The target was a PITH domain-containing protein from Prymnesiophyceae.

Target sequence: GGELRSDCDEQLLITIAFPSAVKLHSIVLEGPGSAPDEIRLFLNRTAMGFDDAEAEEPLQALPLDEARRSGAPLLLQYVKFQNVSTLTLFAPSNQEESEVTTLHRLRFFGSVHDTTNMKEFKRV

Starting minibinder sequence: PLFRLDIDFAEPMARAPLVLIGPDVARLKANFAMVDENGNVLETVPVFIDVKLSEEERERLRRR

Computed backbone of the complex, before any changes:
């Protein structure tokens, strides 16, 4: 199958816009030996570029050992991820010192915020 | 309610999994699933994932 590759740079920068604000609990990441060896997370940013991601202090940085690159859950500091509309994930480097960083799969888990109108919709 | 977002970059049916939407951004589509406590899908909403491209990646995609 296919894969996401950084091409000529080891860096990856991915932005997810959730359909509504969420509480983000954990991330699962899978990739080969050229998978990221660290990810840095930023919340609710628009138009974030590589220079921004390199220079700014992330909300959380997670080193990735072999287990974490193969699907072990990455537990977030949940109190910091209570109102996530947009998540930016920056991978500055990879495990094999390859010029290409590769990801096969990303999974995100959490909950959506309650609204006062949810009960009315369920009755329909 | 719980959610699961699953982004599979190895999608075999994705004839164009990344689509240029700007000078340095590509986009792919994924499913945001609302799930119960057992992980059963209750409802699915499409979402878009934006990947920032380097200058070299952008040039390669344009040459198609």
């Amino acid at each position: 199958g296919g894969e996401l590759r950084s091409d000529c740079d080891e860096q990856l920068l991915i932005t997810i816009a959730f359909p509504s604000a969420v509480k983000l609990h954990s991330i699962v990441l899978e990739g080969p030996g050229s998978a990221p060896d660290e990810i840095r997370l930023f919340l609710n940013r628009t138009a974030m570029g590589f220079d921004d991601a390199e220079a700014e202090e992330p909300l959380q940085a997670l080193p990735l050992d072999e287990a974490r690159r193969s699907g072990a859950p990455l537990l977030l500091q949940y109190v910091k991820f209570q109102n996530v509309s947009t998540l930016t994930l920056f991978a500055p480097s990879n495990q094999e010192e390859s010029e290409v960083t590769t990801l096969h799969r990303l999974r995100f888990f959490g909950s959506v915020h309650d609204t006062t109108n949810m009960k009315e919709f369920k009755r329909v | 309610p719980l959610f699961r977002l699953d982004i599979d970059f190895a999608e075999p049916m994705a004839r164009a999994p990344l689509v240029l939407i700007g000078p340095d951004v590509a986009r792919l589509k994924a499913n945001f699933a609302m799930v119960d406590e057992n992980g059963n899908v209750l409802e699915t909403v499409p979402v878009f994932i934006d990947v920032k491209l380097s200058e070299e990646e952008r040039e390669r995609l344009r040459r198609r």

None of these binders was made or tested; all structures and binding effects are predictions.

## Trial 1: position 52

With tryptophan in place of Lys52, the binder's predicted hold on the target was essentially unchanged. Both residues made a backbone hydrogen bond with target Leu13 and rested against Leu13 and Phe50. The larger indole also reached target Thr15, without evident benefit. The starting design remained the baseline.

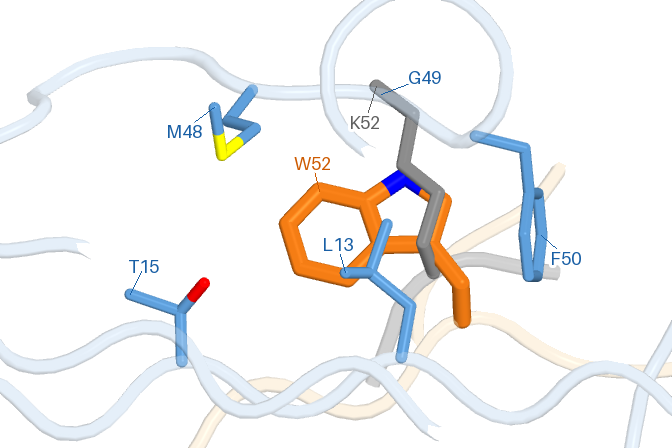
Tryptophan (orange) in place of binder Lys52 (gray), with target residues including Leu13, Thr15 and Phe50 in blue. Only one of the repeated predictions is pictured each time, with dashes for its possible hydrogen bonds; some don't hold up in repeat predictions, and the text doesn't count them.

## Trial 2: positions 1 and 49

Serine in place of Pro1 and valine in place of Ile49 gave a binder predicted to be better than the baseline. Serine kept the backbone hydrogen bond with target Val112 but gave up proline's packing there, while valine, like isoleucine, touched target Ile16. Binder Asp6 switched its salt bridge from target Arg105 to Arg107. These contacts did not clearly explain the gain, and neither substitution could be credited alone. Both were carried forward.

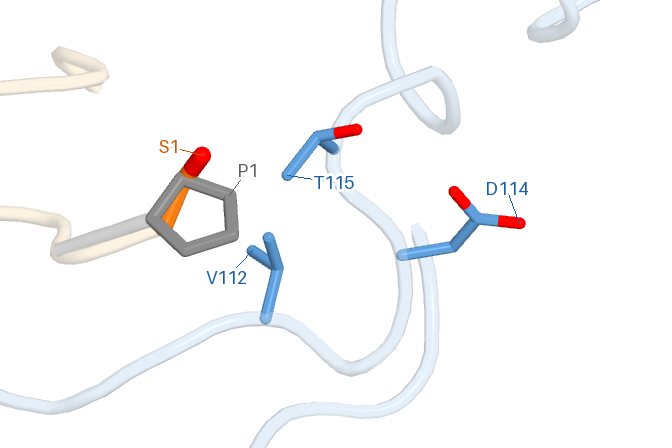
Serine in place of binder Pro1, beside target Val112, Asp114 and Thr115.

## Trial 3: positions 9 and 50

All told, the variant with histidine in place of Phe9 and glutamine in place of Asp50 was predicted to bind far more weakly. Phenylalanine had lain against target Leu103, His104 and Leu106, with a backbone hydrogen bond to His104; histidine only grazed target Gly2 and Glu3. Glutamine preserved the backbone bond to target Thr15. The polar imidazole probably suited the leucine patch poorly, although the substitutions were not separated. Neither was kept.

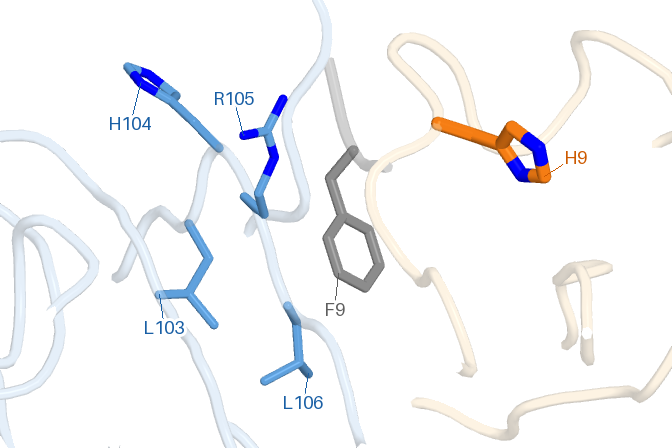
Histidine in place of binder Phe9, with target Leu103, His104, Arg105 and Leu106.

## Trial 4: positions 23 and 32

The variant with glutamate in place of Pro23 and tyrosine in place of Phe32 engaged the target far less strongly than the baseline in the prediction. Position 23 had no lasting contact either way. Binder Phe32 had nestled among target Phe18, Pro19, Val22 and Val112, whereas tyrosine retained only Pro19, perhaps because its hydroxyl was costly to bury there. The binder also shifted, gaining some packing elsewhere but detaching its Lys52 from target Leu13. The pair was dropped.

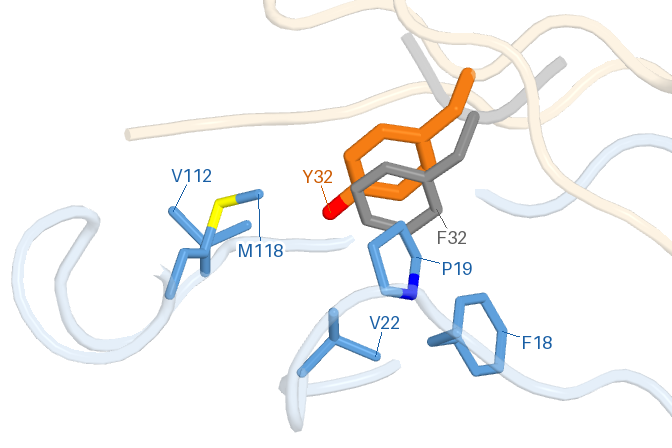
Tyrosine in place of binder Phe32, with target Phe18, Pro19, Val22 and Val112.

## Trial 5: position 51

Against the baseline, lysine in place of Val51 was computed to be about equivalent. Valine had only brushed target Leu13 and Ile14; the longer lysine packed against Ile14 and hydrogen-bonded to the backbone of target Arg5. Binder Asp8 and Phe9 also gained contacts with target Arg105 and Glu3, respectively. These additions brought no clear advantage, and the baseline stood.

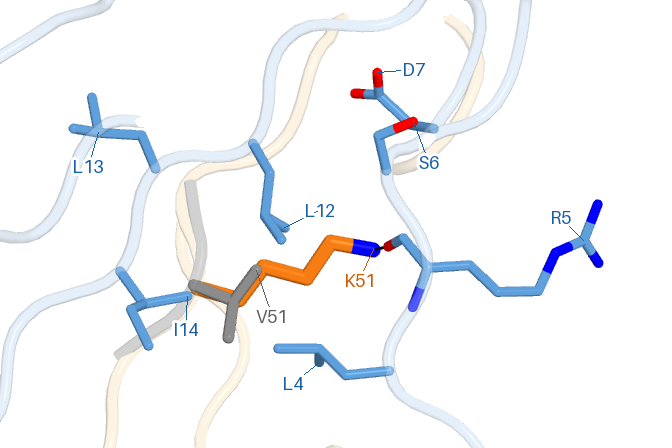
Lysine in place of binder Val51, near target Arg5, Leu13 and Ile14.

## Trial 6: positions 2 and 57

Our calculations indicated that phenylalanine in place of Leu2, with aspartate in place of Glu57, was neutral toward complex formation. Either residue at position 2 merely skimmed target Gly110 and Ser111. The shorter acid at position 57 traded a marginal contact with target Asp7 for marginal ones with Arg5 and Ser6. Both sites appeared peripheral, and neither substitution was retained.

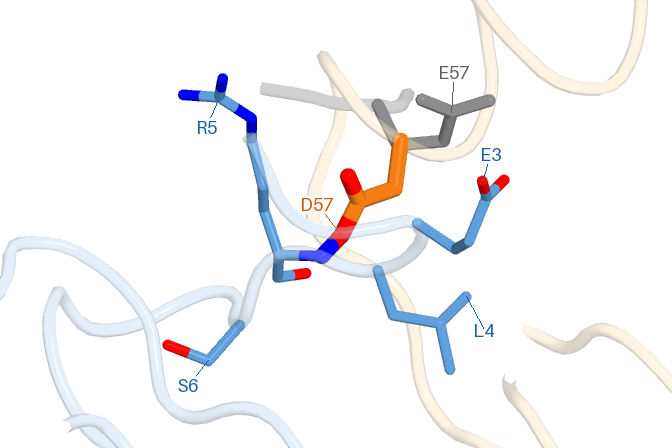
Aspartate in place of binder Glu57, near target Arg5 and Ser6, with the old binder laid onto the new pose.

## Trial 7: positions 12 and 32

With glycine in place of Pro12 and tyrosine in place of Phe32, the binder's predicted hold loosened. Glycine, in the first helix, came into faint contact with target Thr102, Leu103 and His104. Tyrosine kept target Phe18 and Pro19 but again lost Val22 and Val112. The repetition suggested that a hydroxyl did not suit these valines, though tyrosine was never tried alone and glycine could have made the helix less stable. Both were discarded.

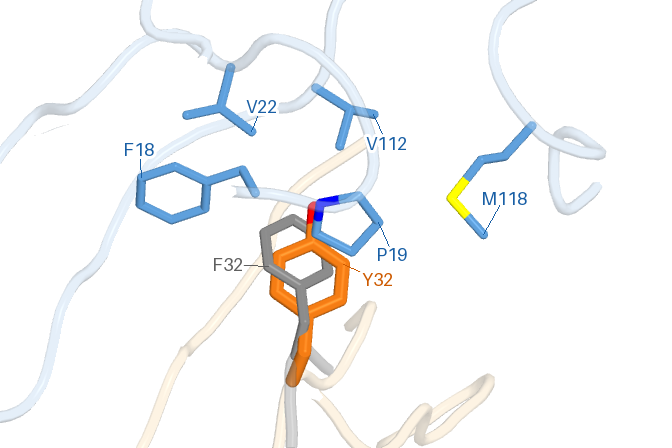
Tyrosine in place of binder Phe32, shown with target Phe18, Pro19, Val22, Val112 and Met118.

## Trial 8: positions 4 and 14

Valine in place of Arg4 and serine in place of Ala14 gave a binder expected to be on par with the baseline. Valine leaned on target Phe109 as arginine had, suggesting that this first-strand contact needed no charge. Position 14, in the first helix, made no consistent contact before or after. The baseline was kept.

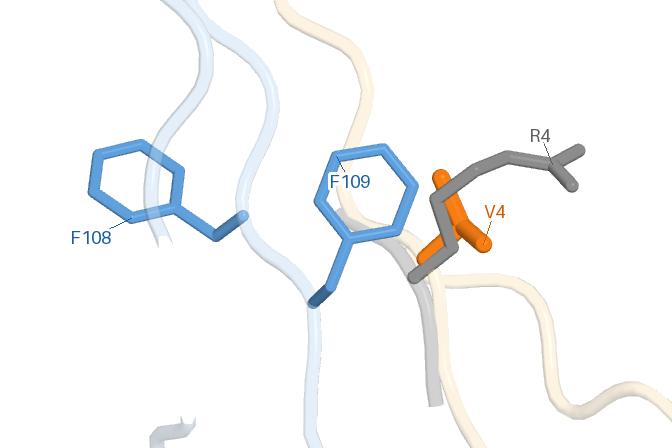
Valine in place of binder Arg4, beside target Phe108 and Phe109.

## Trial 9: position 33

Overall, the variant with proline in place of Ala33 was predicted to bind more strongly. Neither residue had a stable target contact, but the binder repositioned. Its Leu5 gained packing against target Phe18, and its Phe9 against target Glu3 and Leu4, while its Phe32 left target Phe18, Pro19 and Val22. Proline restricts the backbone and lacks an amide hydrogen, so it may have acted indirectly by reshaping the third strand. This variant became the baseline.

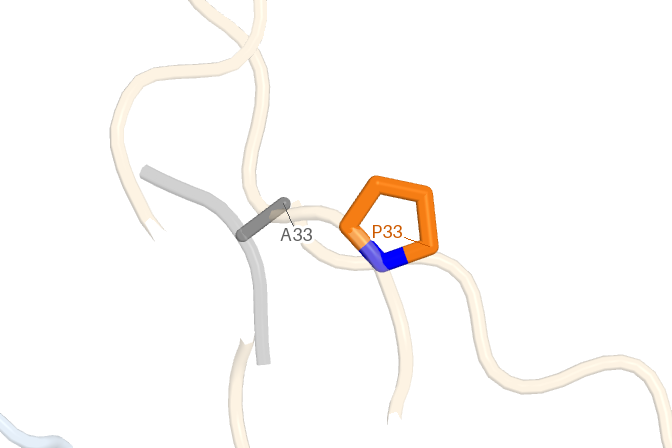
Proline in place of binder Ala33, with the old binder laid onto the new pose and no target residue close enough to draw.

## Trial 10: positions 16 and 24

As modelled, the variant with valine in place of Ala16 and tyrosine in place of Asp24 engaged the target about as strongly as the baseline did. Both loop positions lacked persistent target contacts before and after, so the added bulk apparently had nothing to grip. Neither substitution was adopted.

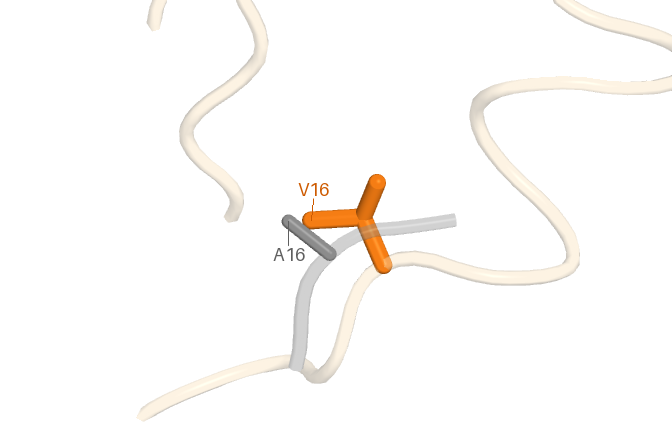
Valine in place of binder Ala16, with no target residue near enough to show.

## Trial 11: position 43

Compared with the baseline, aspartate in place of Glu43 was predicted to be equivalent. Glutamate, in the fourth strand, had touched target Pro19 and hydrogen-bonded to both the backbone and side chain of target Ser20. The shorter aspartate kept only the Pro19 contact. The lost bonds may have been worth little because water competes for such polar groups. Glutamate stayed.

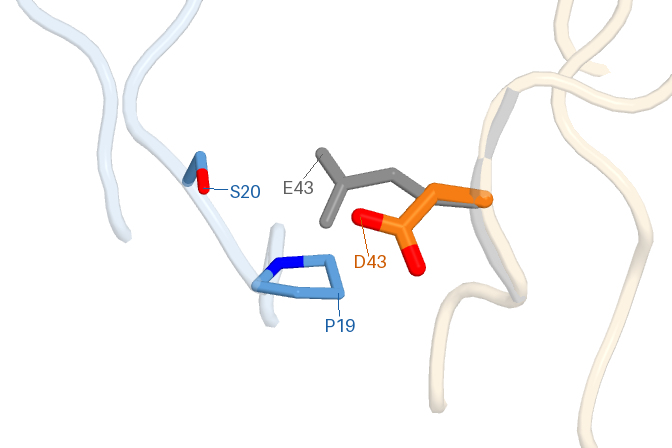
Aspartate in place of binder Glu43, beside target Pro19 and Ser20.

## Trial 12: positions 2 and 52

Our calculations indicated that histidine in place of Leu2, with glutamine in place of Lys52, neither favored nor disfavored complex formation. Position 2 remained at the fringe of target Gly110 and Ser111. In this baseline, binder Lys52 formed a salt bridge with target Asp9. Glutamine replaced it with packing and preserved the backbone bond to target Cys8, the hydrogen bond to Gln11 and the contact with Phe50. The charge therefore seemed dispensable. The baseline did not change.

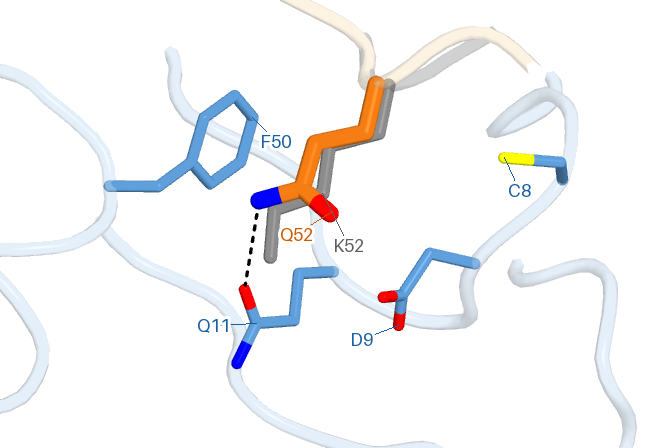
Glutamine in place of binder Lys52, with target Cys8, Asp9, Gln11 and Phe50.

## Trial 13: positions 1 and 51

With aspartate in place of Ser1 and leucine in place of Val51, the binder's computed hold stayed about the same. Aspartate maintained the hydrogen bond with target Val112, which used only backbone atoms. Leucine, like valine, made just glancing contacts around target Arg5, Ser6, Leu12 and Phe50, adding another with Leu4. Neither was carried forward.

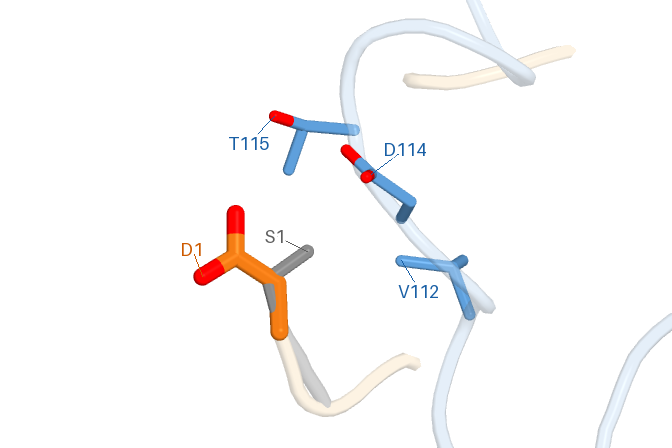
Aspartate in place of binder Ser1, near target Val112, Asp114 and Thr115.

## Trial 14: positions 9 and 52

Leucine in place of Phe9 and methionine in place of Lys52 left the binder level with the baseline in predicted strength. Leucine covered less surface but retained target Leu103 and Leu106 and the backbone bond to His104, while binder Ala10 gained its own backbone bond to that histidine. Set beside trial 3, this suggested that hydrophobicity mattered more than a ring. Methionine lay against target Asp9 and Phe50 without lysine's polar bonds. The pair was not kept.

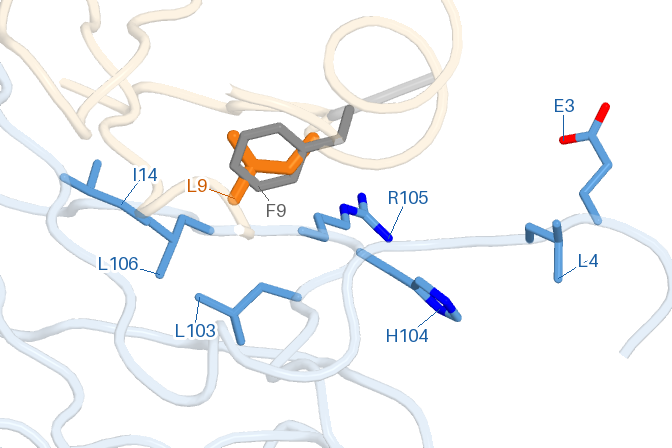
Leucine in place of binder Phe9, with target Glu3, Leu4, Leu103, His104 and Leu106.

## Trial 15: positions 4 and 10

All told, the variant with methionine in place of Arg4 and proline in place of Ala10 was predicted to bind much like the baseline. Methionine preserved the packing against target Phe109, again suggesting that a nonpolar surface sufficed. Proline touched target Gly2 more lightly than alanine had, while binder Phe9 gained a backbone bond to that glycine. Both substitutions were set aside.

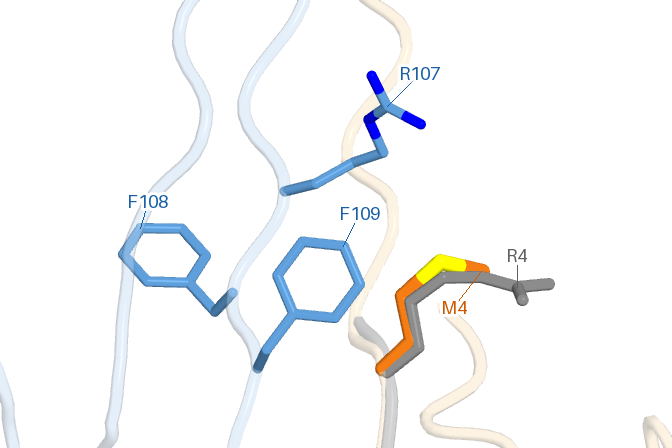
Methionine in place of binder Arg4, beside target Arg107, Phe108 and Phe109.

## Trial 16: positions 26 and 51

The variant with glycine in place of Ala26 and lysine in place of Val51 was computed to engage the target more strongly than the baseline did. Position 26, in the third strand, had no sustained contact either way. Lysine replaced valine's faint contacts with packing against target Ser6 and a hydrogen bond to the backbone of target Arg5. Lysine alone had made that bond without benefit in trial 5, so the gain may have depended on the glycine, the pose adopted with binder Pro33, or both. Both substitutions entered the baseline.

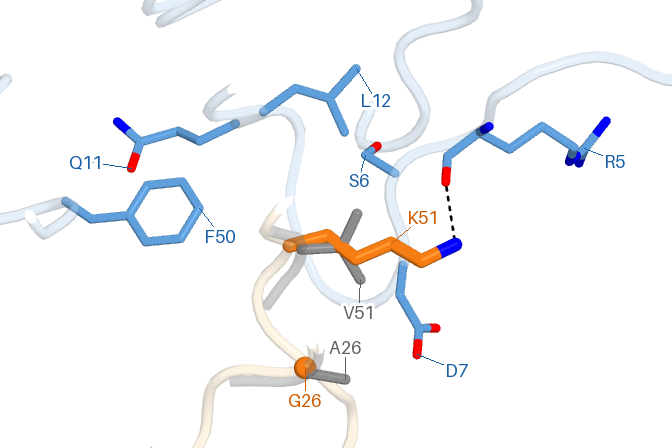
Lysine in place of binder Val51 and glycine in place of binder Ala26, with target Arg5, Ser6, Leu12 and Phe50.

## Trial 17: positions 3 and 8

Against the baseline, tyrosine in place of Phe3 with asparagine in place of Asp8 was about equivalent in predicted binding. Tyrosine lost packing against target Phe18 and Phe108 but kept the backbone bond to Gly110 and added a hydrogen bond to the backbone of target Lys23, which may have compensated. Position 8 stayed only loosely in touch with target His104 and Arg105. Neither substitution was retained.

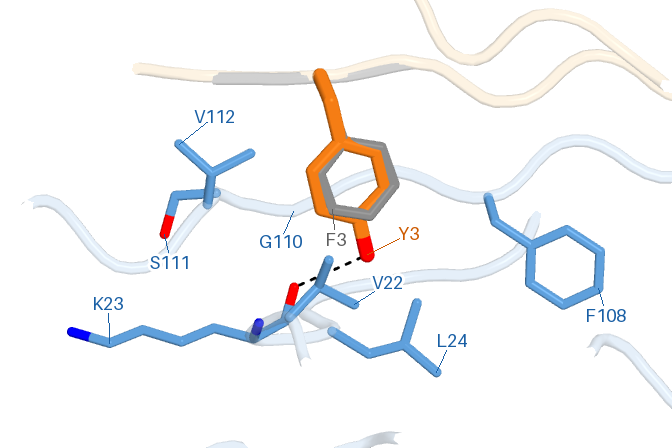
Tyrosine in place of binder Phe3, with target Val22, Lys23, Phe108 and Gly110.

## The best design

The variant from trial 16 ranked highest and was predicted to bind far better than the start, with a confidently modelled interface. It carried serine in place of Pro1, glycine in place of Ala26, proline in place of Ala33, valine in place of Ile49 and lysine in place of Val51.

Final sequence: SLFRLDIDFAEPMARAPLVLIGPDVGRLKANFPMVDENGNVLETVPVFVDKKLSEEERERLRRR

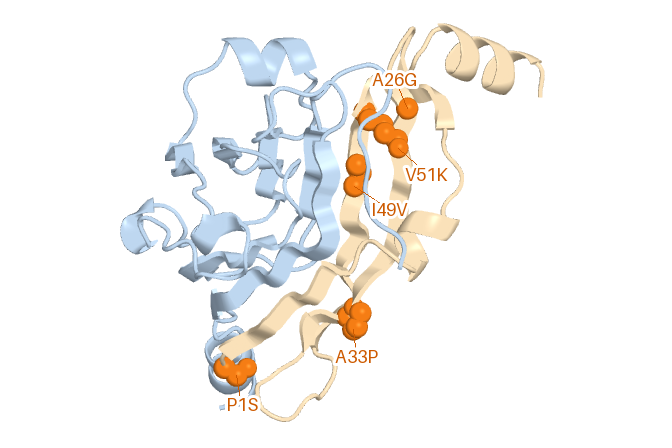
The whole final complex, with the target pale blue, the binder pale orange and the side chains that differ from the start as orange spheres.

## What the predictions favored

The predictions favored a binder that paired backbone to backbone with two stretches of the target and covered the nearby hydrophobic surface. Along one stretch, binder Ser1, Phe3, Leu5, Ile7 and Phe9 bonded to target Val112, Gly110, Phe108, Leu106 and His104, respectively. Along the other, binder Pro46, Phe48, Asp50 and Lys52 bonded to target Ala17, Thr15, Leu13 and Cys8.

Hydrophobic side chains at binder positions 3, 5, 7 and 9 covered target Phe18, Val22, Leu103, Leu106 and Phe108. Position 9 accepted phenylalanine or leucine, and position 3 accepted phenylalanine or a tyrosine that found a hydrogen-bond partner. Binder Met34, Val45, Val47 and Val49 added nonpolar packing, although positions 5, 7, 34, 45 and 47 were never varied.

The predictions also favored proline at binder position 33, apparently for its effect on the pose, and two pairs whose members shared the credit: Ser1 with Val49, and Gly26 with a Lys51 long enough to reach the target backbone. Binder positions 2, 4, 43 and 52 were tolerant, and extra bulk at the periphery brought no predicted gain.

The changes to avoid were polar groups facing the hydrophobic patches without a partner: histidine at binder position 9 and, in the earlier pose, tyrosine at position 32. That warning remained an inference, since each was always accompanied by a second substitution.